# Fitting a minibinder to the helical face of an Smr domain

An arginine near the end of a helix stood out on the target, an Smr domain-containing protein from Oscillospiraceae. Its side chain offered a 94-residue minibinder both a charged tip to pair with and a hydrocarbon stem to lean on. All structures and binding effects described here were computed rather than measured, and are at best plausible estimates.

Target sequence: MREHSGILTVDLHGKNVYQARVTVDALLRRAGGGVYRIRLIHGHHGGTALRDFLRQEYAGHPKVRRLILSPDGGTTDLVLRAFC

Starting binder: SSKELLEKYRAAGEESEKTVEKLLAANSDKEIEEAAREFYKLLKKSPGRAIYEEYARENGVKDPEKMSSNELFVEAVKAWVAIMDKVDELEALQ

Computed backbone of the complex, before any changes:
Amino acid sequence: MREHSGILTVDLHGKNVYQARVTVDALLRRAGGGVYRIRLIHGHHGGTALRDFLRQEYAGHPKVRRLILSPDGGTTDLVLRAFC
Amino acid sequence: SSKELLEKYRAAGEESEKTVEKLLAANSDKEIEEAAREFYKLLKKSPGRAIYEEYARENGVKDPEKMSSNELFVEAVKAWVAIMDKVDELEALQ
Repeated sequence: MREHSGILTVDLHGKNVYQARVTVDALLRRAGGGVYRIRLIHGHHGGTALRDFLRQEYAGHPKVRRLILSPDGGTTDLVLRAFC
Repeated sequence: SSKELLEKYRAAGEESEKTVEKLLAANSDKEIEEAAREFYKLLKKSPGRAIYEEYARENGVKDPEKMSSNELFVEAVKAWVAIMDKVDELEALQ
């Protein structure tokens, strides 16, 4: 897990869906006010289970403004809402 | 003093965060078990222990020594969030 320039990057590949859910929920709950984007690395070969799970679970999350899938399909970014 | 107690909670939270970062990076049962053991060891010696024990009682959390690797991952991360949420709550109350 690494934070740089307001982007919190986490590698989820190798995790099952339950581990990924707990990880992302924890990051969304605990990310500092300077974090505007959570970058989730999940890969693009060996299946789409994590990618599809992330889209289904977090597109409607109160803290998430939108999801962005990388061009290579291996990363999903959660763009965070500004608080007010 | 409550200010001194809150400073201890914050310091313990920062130390435990390093352990949780190791746990989140773990990709094998052995790595998960090692990082979770370190987390619970630090927790037992920290001001956060009382917060954890209340959380564990309220949520029916079983003994970490009886958890599978997947349960250790899930429960340790959830416990850390609960502890840090409580620390934030206490700091807001002053």

The binder's fourth helix ran along the target's helix from Q19 to that arginine, R30. Its first helix and the following loop met target M1 and K15. Each candidate was made from the best design so far and compared with it.

## The first helix and the middle of the fourth

The first candidate combined E21L, L24S and V81L. Binder E21 had touched target M1, L24 had met M1 and T23 and made a backbone hydrogen bond to K15, and V81 had rested against target A26, R29 and R30. Predicted binding was sharply reduced, and the starting design stayed. No reliable pose emerged, so lost nonpolar surface at position 24 was only one possible cause.

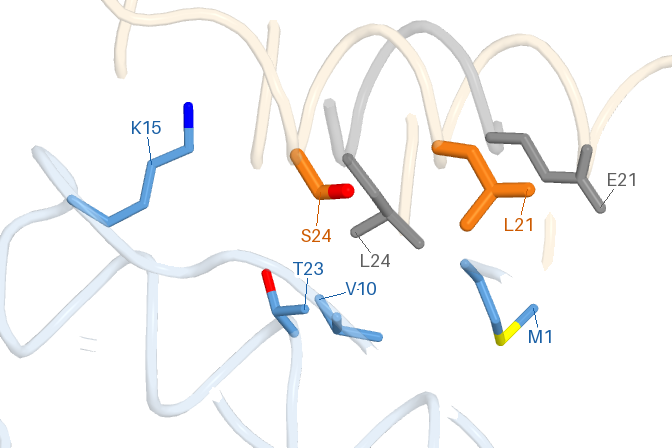
Binder L24S and E21L beside target M1, V10, K15 and T23, with old side chains gray, new ones orange and target residues blue. Throughout, dashed lines are the polar contacts of just the one model drawn; the description keeps to bonds found in a majority of the models.

Next came A26L, V81I and D88A. The binder's A26 had hydrogen-bonded through its backbone to target K15, V81 had met target A26 and both arginines, and D88 had formed a salt bridge with R30. Modelled engagement persisted about unchanged, and the mutations were not kept. L26 retained the bond, which needs no particular side chain, and I81 still reached target A26 and R30. The D88 bridge vanished, suggesting that it was dispensable here.

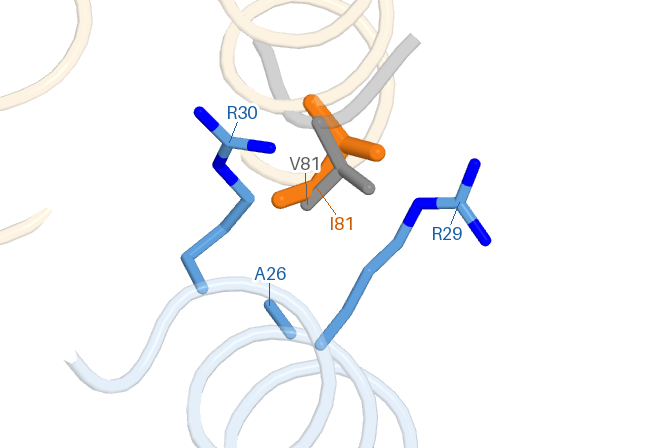
Binder V81I beside target A26, R29 and R30.

Another candidate carried E21D, P47K and F73W. Binder E21 had touched target M1, P47 had no steady partner, and F73 had lain against target K15 and Q19. The modelled complex seemed more loosely bound, and the candidate was dropped. D21 added a salt bridge to target R30, and W73 met Q19 and V22. However, binder L24 lost its hydrogen bond to target K15, and N70 its bond to N16, which may have outweighed the gains.

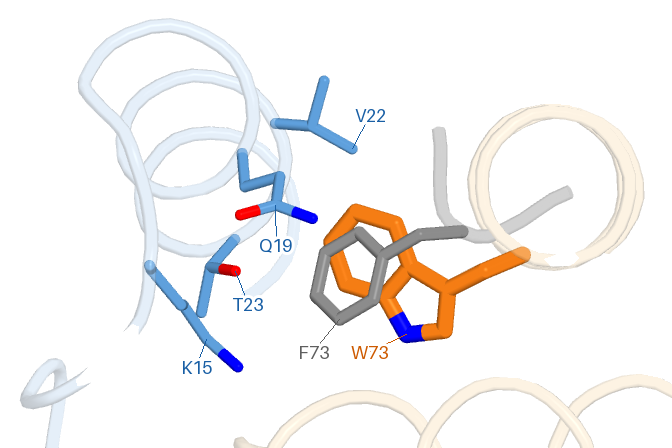
Binder F73W among target K15, Q19, V22 and T23.

F73N, V81E and M84W changed the ring against target K15 and Q19, the valine against target A26 and the arginines, and a methionine against R30. Computed binding fell steeply, leaving the starting design in place. The binder could not be positioned with confidence. Putting polar groups at two nonpolar contacts probably hurt, since such groups are costly to remove from water.

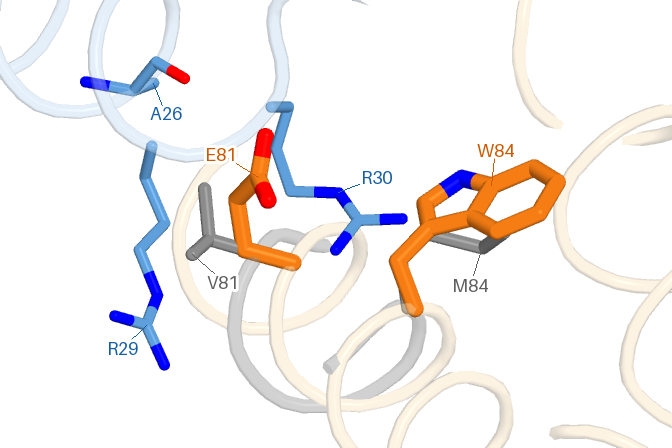
Binder V81E and M84W, overlaid on the earlier pose, with target A26, R29 and R30.

A26M, F73L and K78V followed. Binder A26 and F73 had both contacted target K15, with F73 also on Q19, while K78 had grazed target V22. Predicted engagement waned greatly, and nothing was carried forward. No dependable pose remained. Leucine is nonpolar but lacks the broad face of a ring, which may have mattered at position 73.

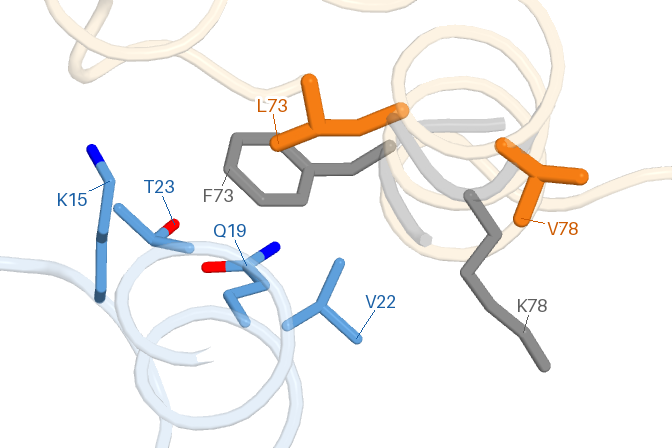
Binder F73L and K78V, overlaid on the earlier pose, with target K15, Q19, V22 and T23.

## Along the target helix toward its arginines

V77Y, W80Y and D88Y placed tyrosines where binder V77 had touched target V22, and where W80 and D88 had held target R30. The complex was predicted to be far more loosely bound, and the candidate was discarded. Its arrangement was uncertain, but a tyrosine in the space of a valine could have propped the helices apart.

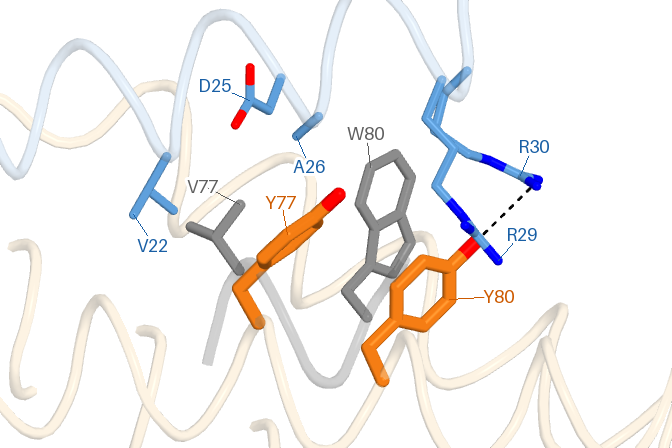
Binder V77Y and W80Y facing target V22, D25, A26, R29 and R30.

The next candidate held I32V, K78E and D85L. Binder I32 and K78 had only brushed target Q19 and V22, respectively, whereas D85 had formed salt bridges with target R29 and R30. Expected binding was greatly reduced, so the starting design stood. There was no trustworthy pose to inspect, though removing the negative charge between the arginines was a likely contributor.

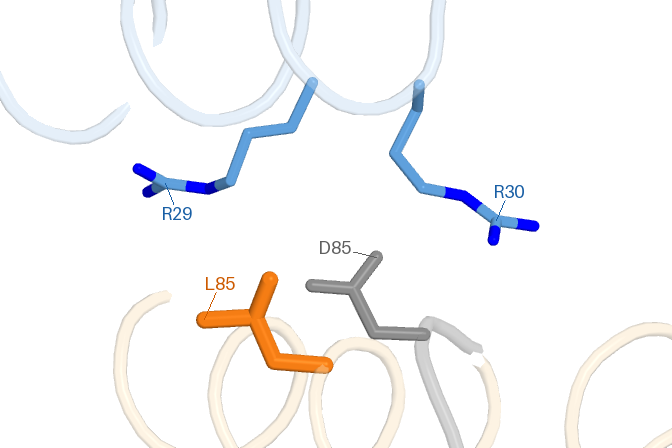
Binder D85L beside target R29 and R30.

L24M, V77R and D85S replaced the leucine on target M1 and T23, the valine on V22 and the aspartate between the arginines. Modelled engagement waned sharply, and these too were dropped. The binder found no clear placement. Adding a positive charge while removing a negative one probably suited this positively charged surface poorly.

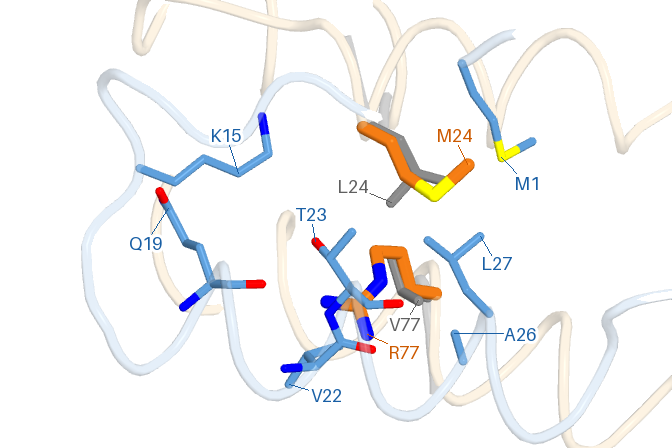
Binder L24M and V77R, overlaid on the earlier pose, near target M1, K15, V22 and T23.

A26S, F73T and M84D altered the binder's loop residue bonded to target K15, its ring on K15 and Q19, and its methionine on R30. The computed complex seemed much looser and was not pursued. Its contacts could not be assigned reliably. Threonine and aspartate are shorter and more polar than the residues they replaced, so lost packing was a plausible cause.

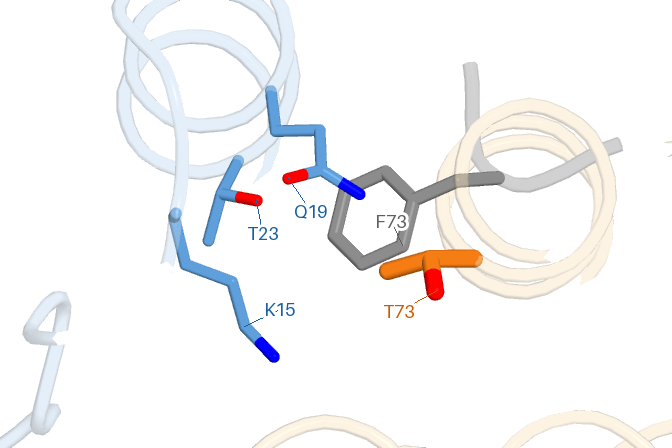
Binder F73T beside target K15, Q19 and T23.

V81A, M84H and D85L changed a cluster around target R30, in which V81 had also touched target A26 and R29, and D85 had also paired with R29. Predicted binding dropped steeply, and the starting design remained. A81 reached only target A26, H84 had no steady contact, and L85 merely grazed R29. Binder D88 lost its bridge to R30 as E17 gained one. That new pairing apparently could not make up for the dismantled cluster.

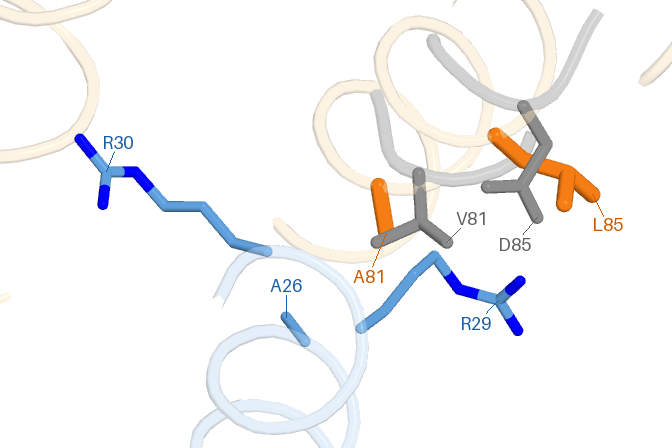
Binder V81A and D85L facing target A26, R29 and R30.

F73V, M84D and D88E came next, replacing the ring on target K15 and Q19 along with the methionine and aspartate on R30. Computed engagement fell away markedly, and none was retained. No convincing pose formed. Extra negative charge near the arginine seemed a poor trade for nonpolar contact at positions 73 and 84.

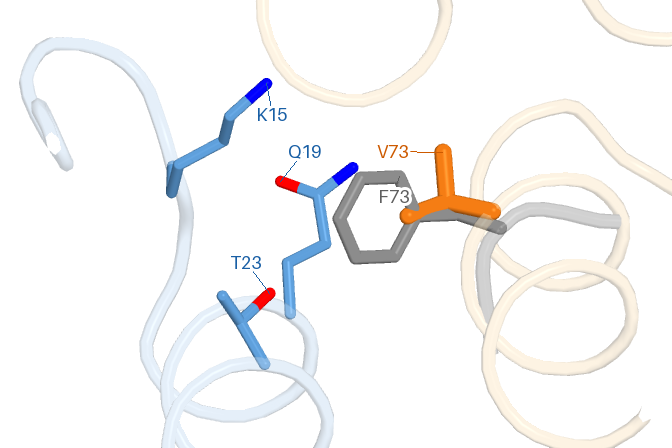
Binder F73V beside target K15, Q19 and T23.

## Around target Q19, V22 and the K15 loop

Another candidate brought N70A, V74Y and D85N. Binder N70 had hydrogen-bonded to target N16 and Q19, V74 had touched V22, and D85 had bridged the arginines. The predicted complex was far more loosely bound, so the best design so far was unchanged. The pose was unresolved. Alanine has no side-chain hydrogen bonds and asparagine no charge, so both ends of the contact may have weakened.

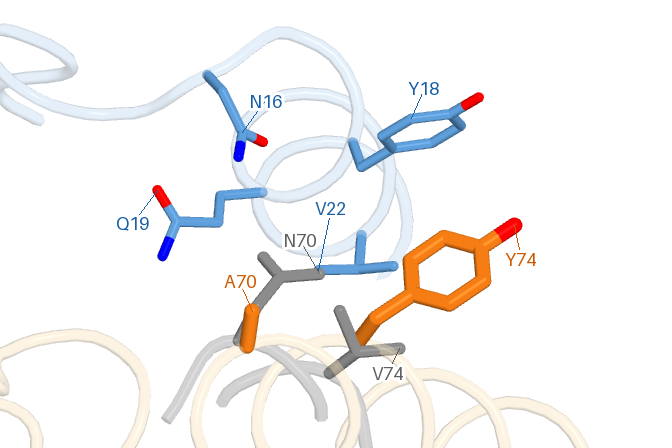
Binder V74Y and N70A near target N16, Y18, Q19 and V22.

Among R37K, A56M and V77A, only the last changed a steady contact, that of binder V77 with target V22. Binding was predicted to be reduced, and the candidate was set aside. A77 still touched V22, but target R30 left binder V81, M84 and D85 for E17 and E21. The smaller side chain may have let the helix settle differently, although the other mutations could have contributed.

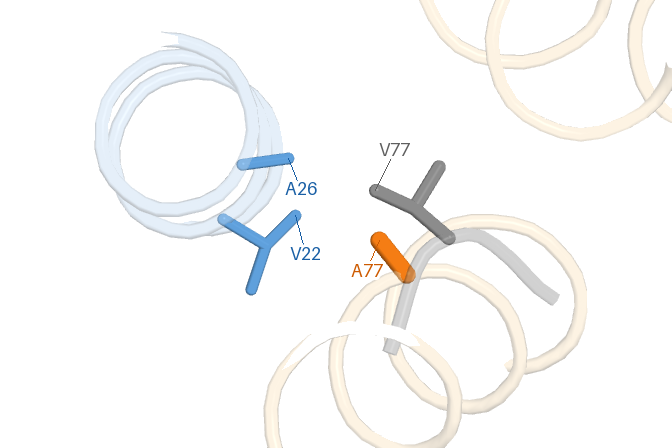
Binder V77A beside target V22 and A26.

L24I, N70S and D85E were conservative changes to the binder's contacts with target M1 and T23, with N16 and Q19, and with the arginines, respectively. Modelled engagement waned, and the starting design stayed. I24 lost target M1, S70 scarcely reached its partners, and E85 paired with R29 alone. Side-chain length and shape seemed to matter even when the chemistry was similar.

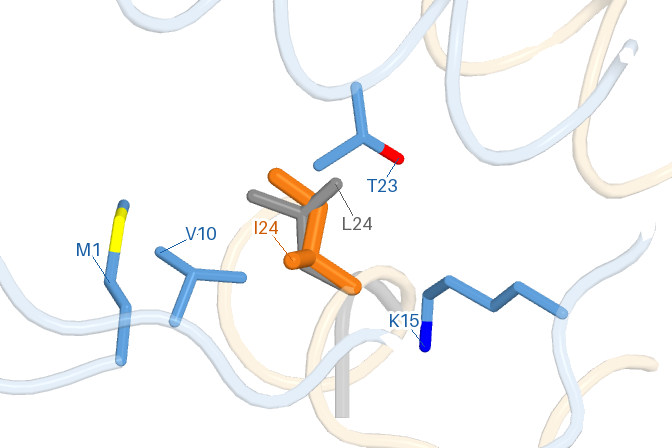
Binder L24I among target M1, V10, K15 and T23.

F73W then returned with V74G and K78F. Binder F73 had lain on target K15 and Q19, V74 had touched V22, and K78 had brushed it. The modelled complex seemed more tightly bound, and this became the best design so far.

W73 spread across target K15, Q19 and V22, with hydrogen bonds to T23 and the Q19 backbone. G74 made only glancing contact, and F78 nothing steady. Binder L24 moved from target M1 and T23 to V10, while binder V20 met target M1 and binder N70 met target Y18. Tryptophan offers a wider ring and an NH donor that phenylalanine lacks. Because F73W had also appeared in a poorer candidate, its value probably depended on its company, perhaps on room left by glycine.

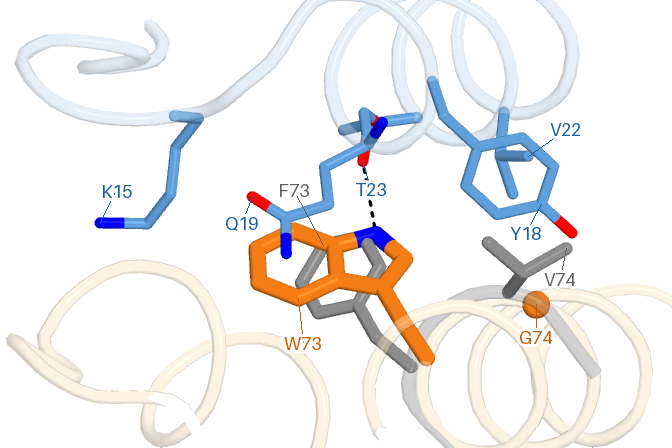
Binder F73W and V74G with target K15, Y18, Q19, V22 and T23.

L24W, N70V and D85E were made on this new background. Binder L24 had contacted target V10 and K15, N70 had bonded to N16 and Q19 beside Y18, and D85 had paired with both arginines. Predicted binding was greatly reduced, and the mutations were dropped. W24 shifted to target M1 and T23, V70 kept only Y18, and E85 again bridged only R29. Binder W73 lost its K15 contact and T23 bond, possibly because the bulky W24 intruded.

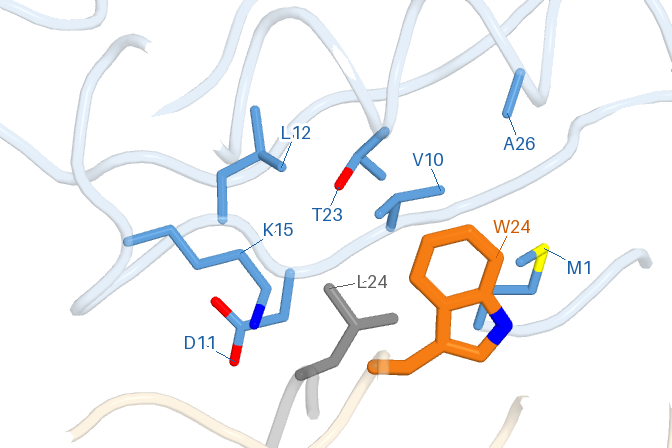
Binder L24W near target M1, V10, K15 and T23.

## The periphery and the flanks of the site

R10K, Y40Q and E75H changed binder residues with no steady target contact. Predicted engagement intensified, and all three were carried forward in the best design so far. The new side chains made no steady contact either, so the interface did not explain the gain. An effect on the binder's own fold was conceivable.

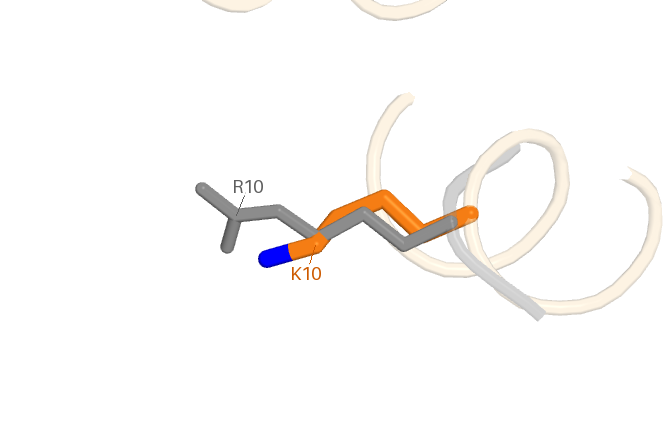
Binder R10K, with no target residue near enough to be drawn.

E17D, V20K and D85S followed. Binder E17 had skimmed target M1, V20 had rested on it, and D85 had bridged target R29 and R30. The computed complex seemed far looser, and the candidate was not kept. No reliable pose was available, but losing the aspartate and placing a charge against the methionine could both have hurt.

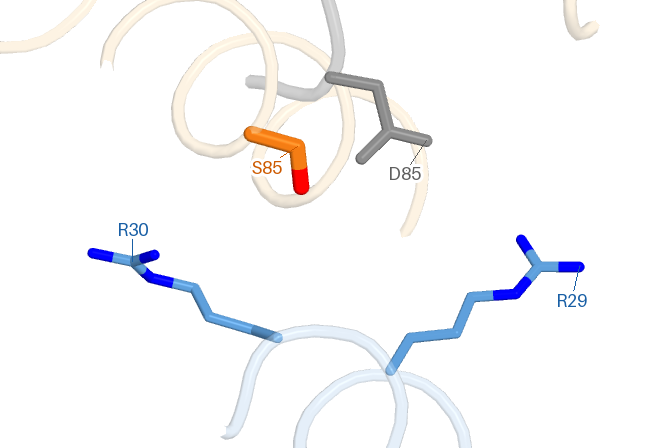
Binder D85S beside target R29 and R30.

L24A, D85H and D88L replaced the leucine against target V10 and the aspartates paired with the target's arginines. Expected binding was sharply reduced, leaving the best design so far in place. The binder's position was uncertain. A shorter side chain on one flank and lost charges on the other probably loosened both.

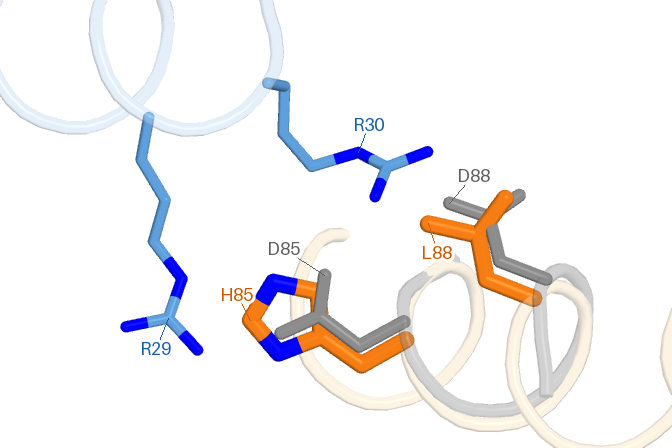
Binder D85H and D88L, overlaid on the earlier pose, with target R29 and R30.

## The interface as a whole

The overall best design carried F73W, V74G and K78F together with R10K, Y40Q and E75H. It was predicted to bind far better than the start, with a confidently modelled interface.

Final binder: SSKELLEKYKAAGEESEKTVEKLLAANSDKEIEEAAREFQKLLKKSPGRAIYEEYARENGVKDPEKMSSNELWGHAVFAWVAIMDKVDELEALQ

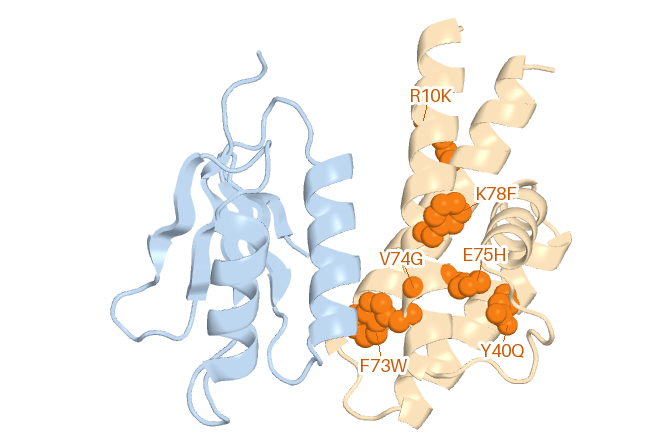
The final complex, with the target pale blue, the binder pale orange and side chains that differ from the start as orange spheres.

The predictions favored an interface carried by the binder's fourth helix, though mutations always came in groups and no single effect was isolated. At target R29 and R30, they favored aspartate at binder position 85, surrounded by nonpolar W80, V81 and M84. Every candidate that replaced D85 fared worse, even with glutamate, whereas one with isoleucine at 81 and alanine at 88 held level.

Near target Q19 and V22, they favored asparagine at binder position 70, valine at 77 and an aromatic ring at 73, best as tryptophan accompanied by G74 and F78. On the other flank, binder V20 and L24 covered target M1 and V10, while the backbone at 24 and 26 held K15. The changes to avoid, by these predictions, were removing the ring at 73, altering the charge or reach of 85, resizing 24 or 77, and trading the nonpolar side chains at 81 and 84 for acids merely because arginines lay nearby.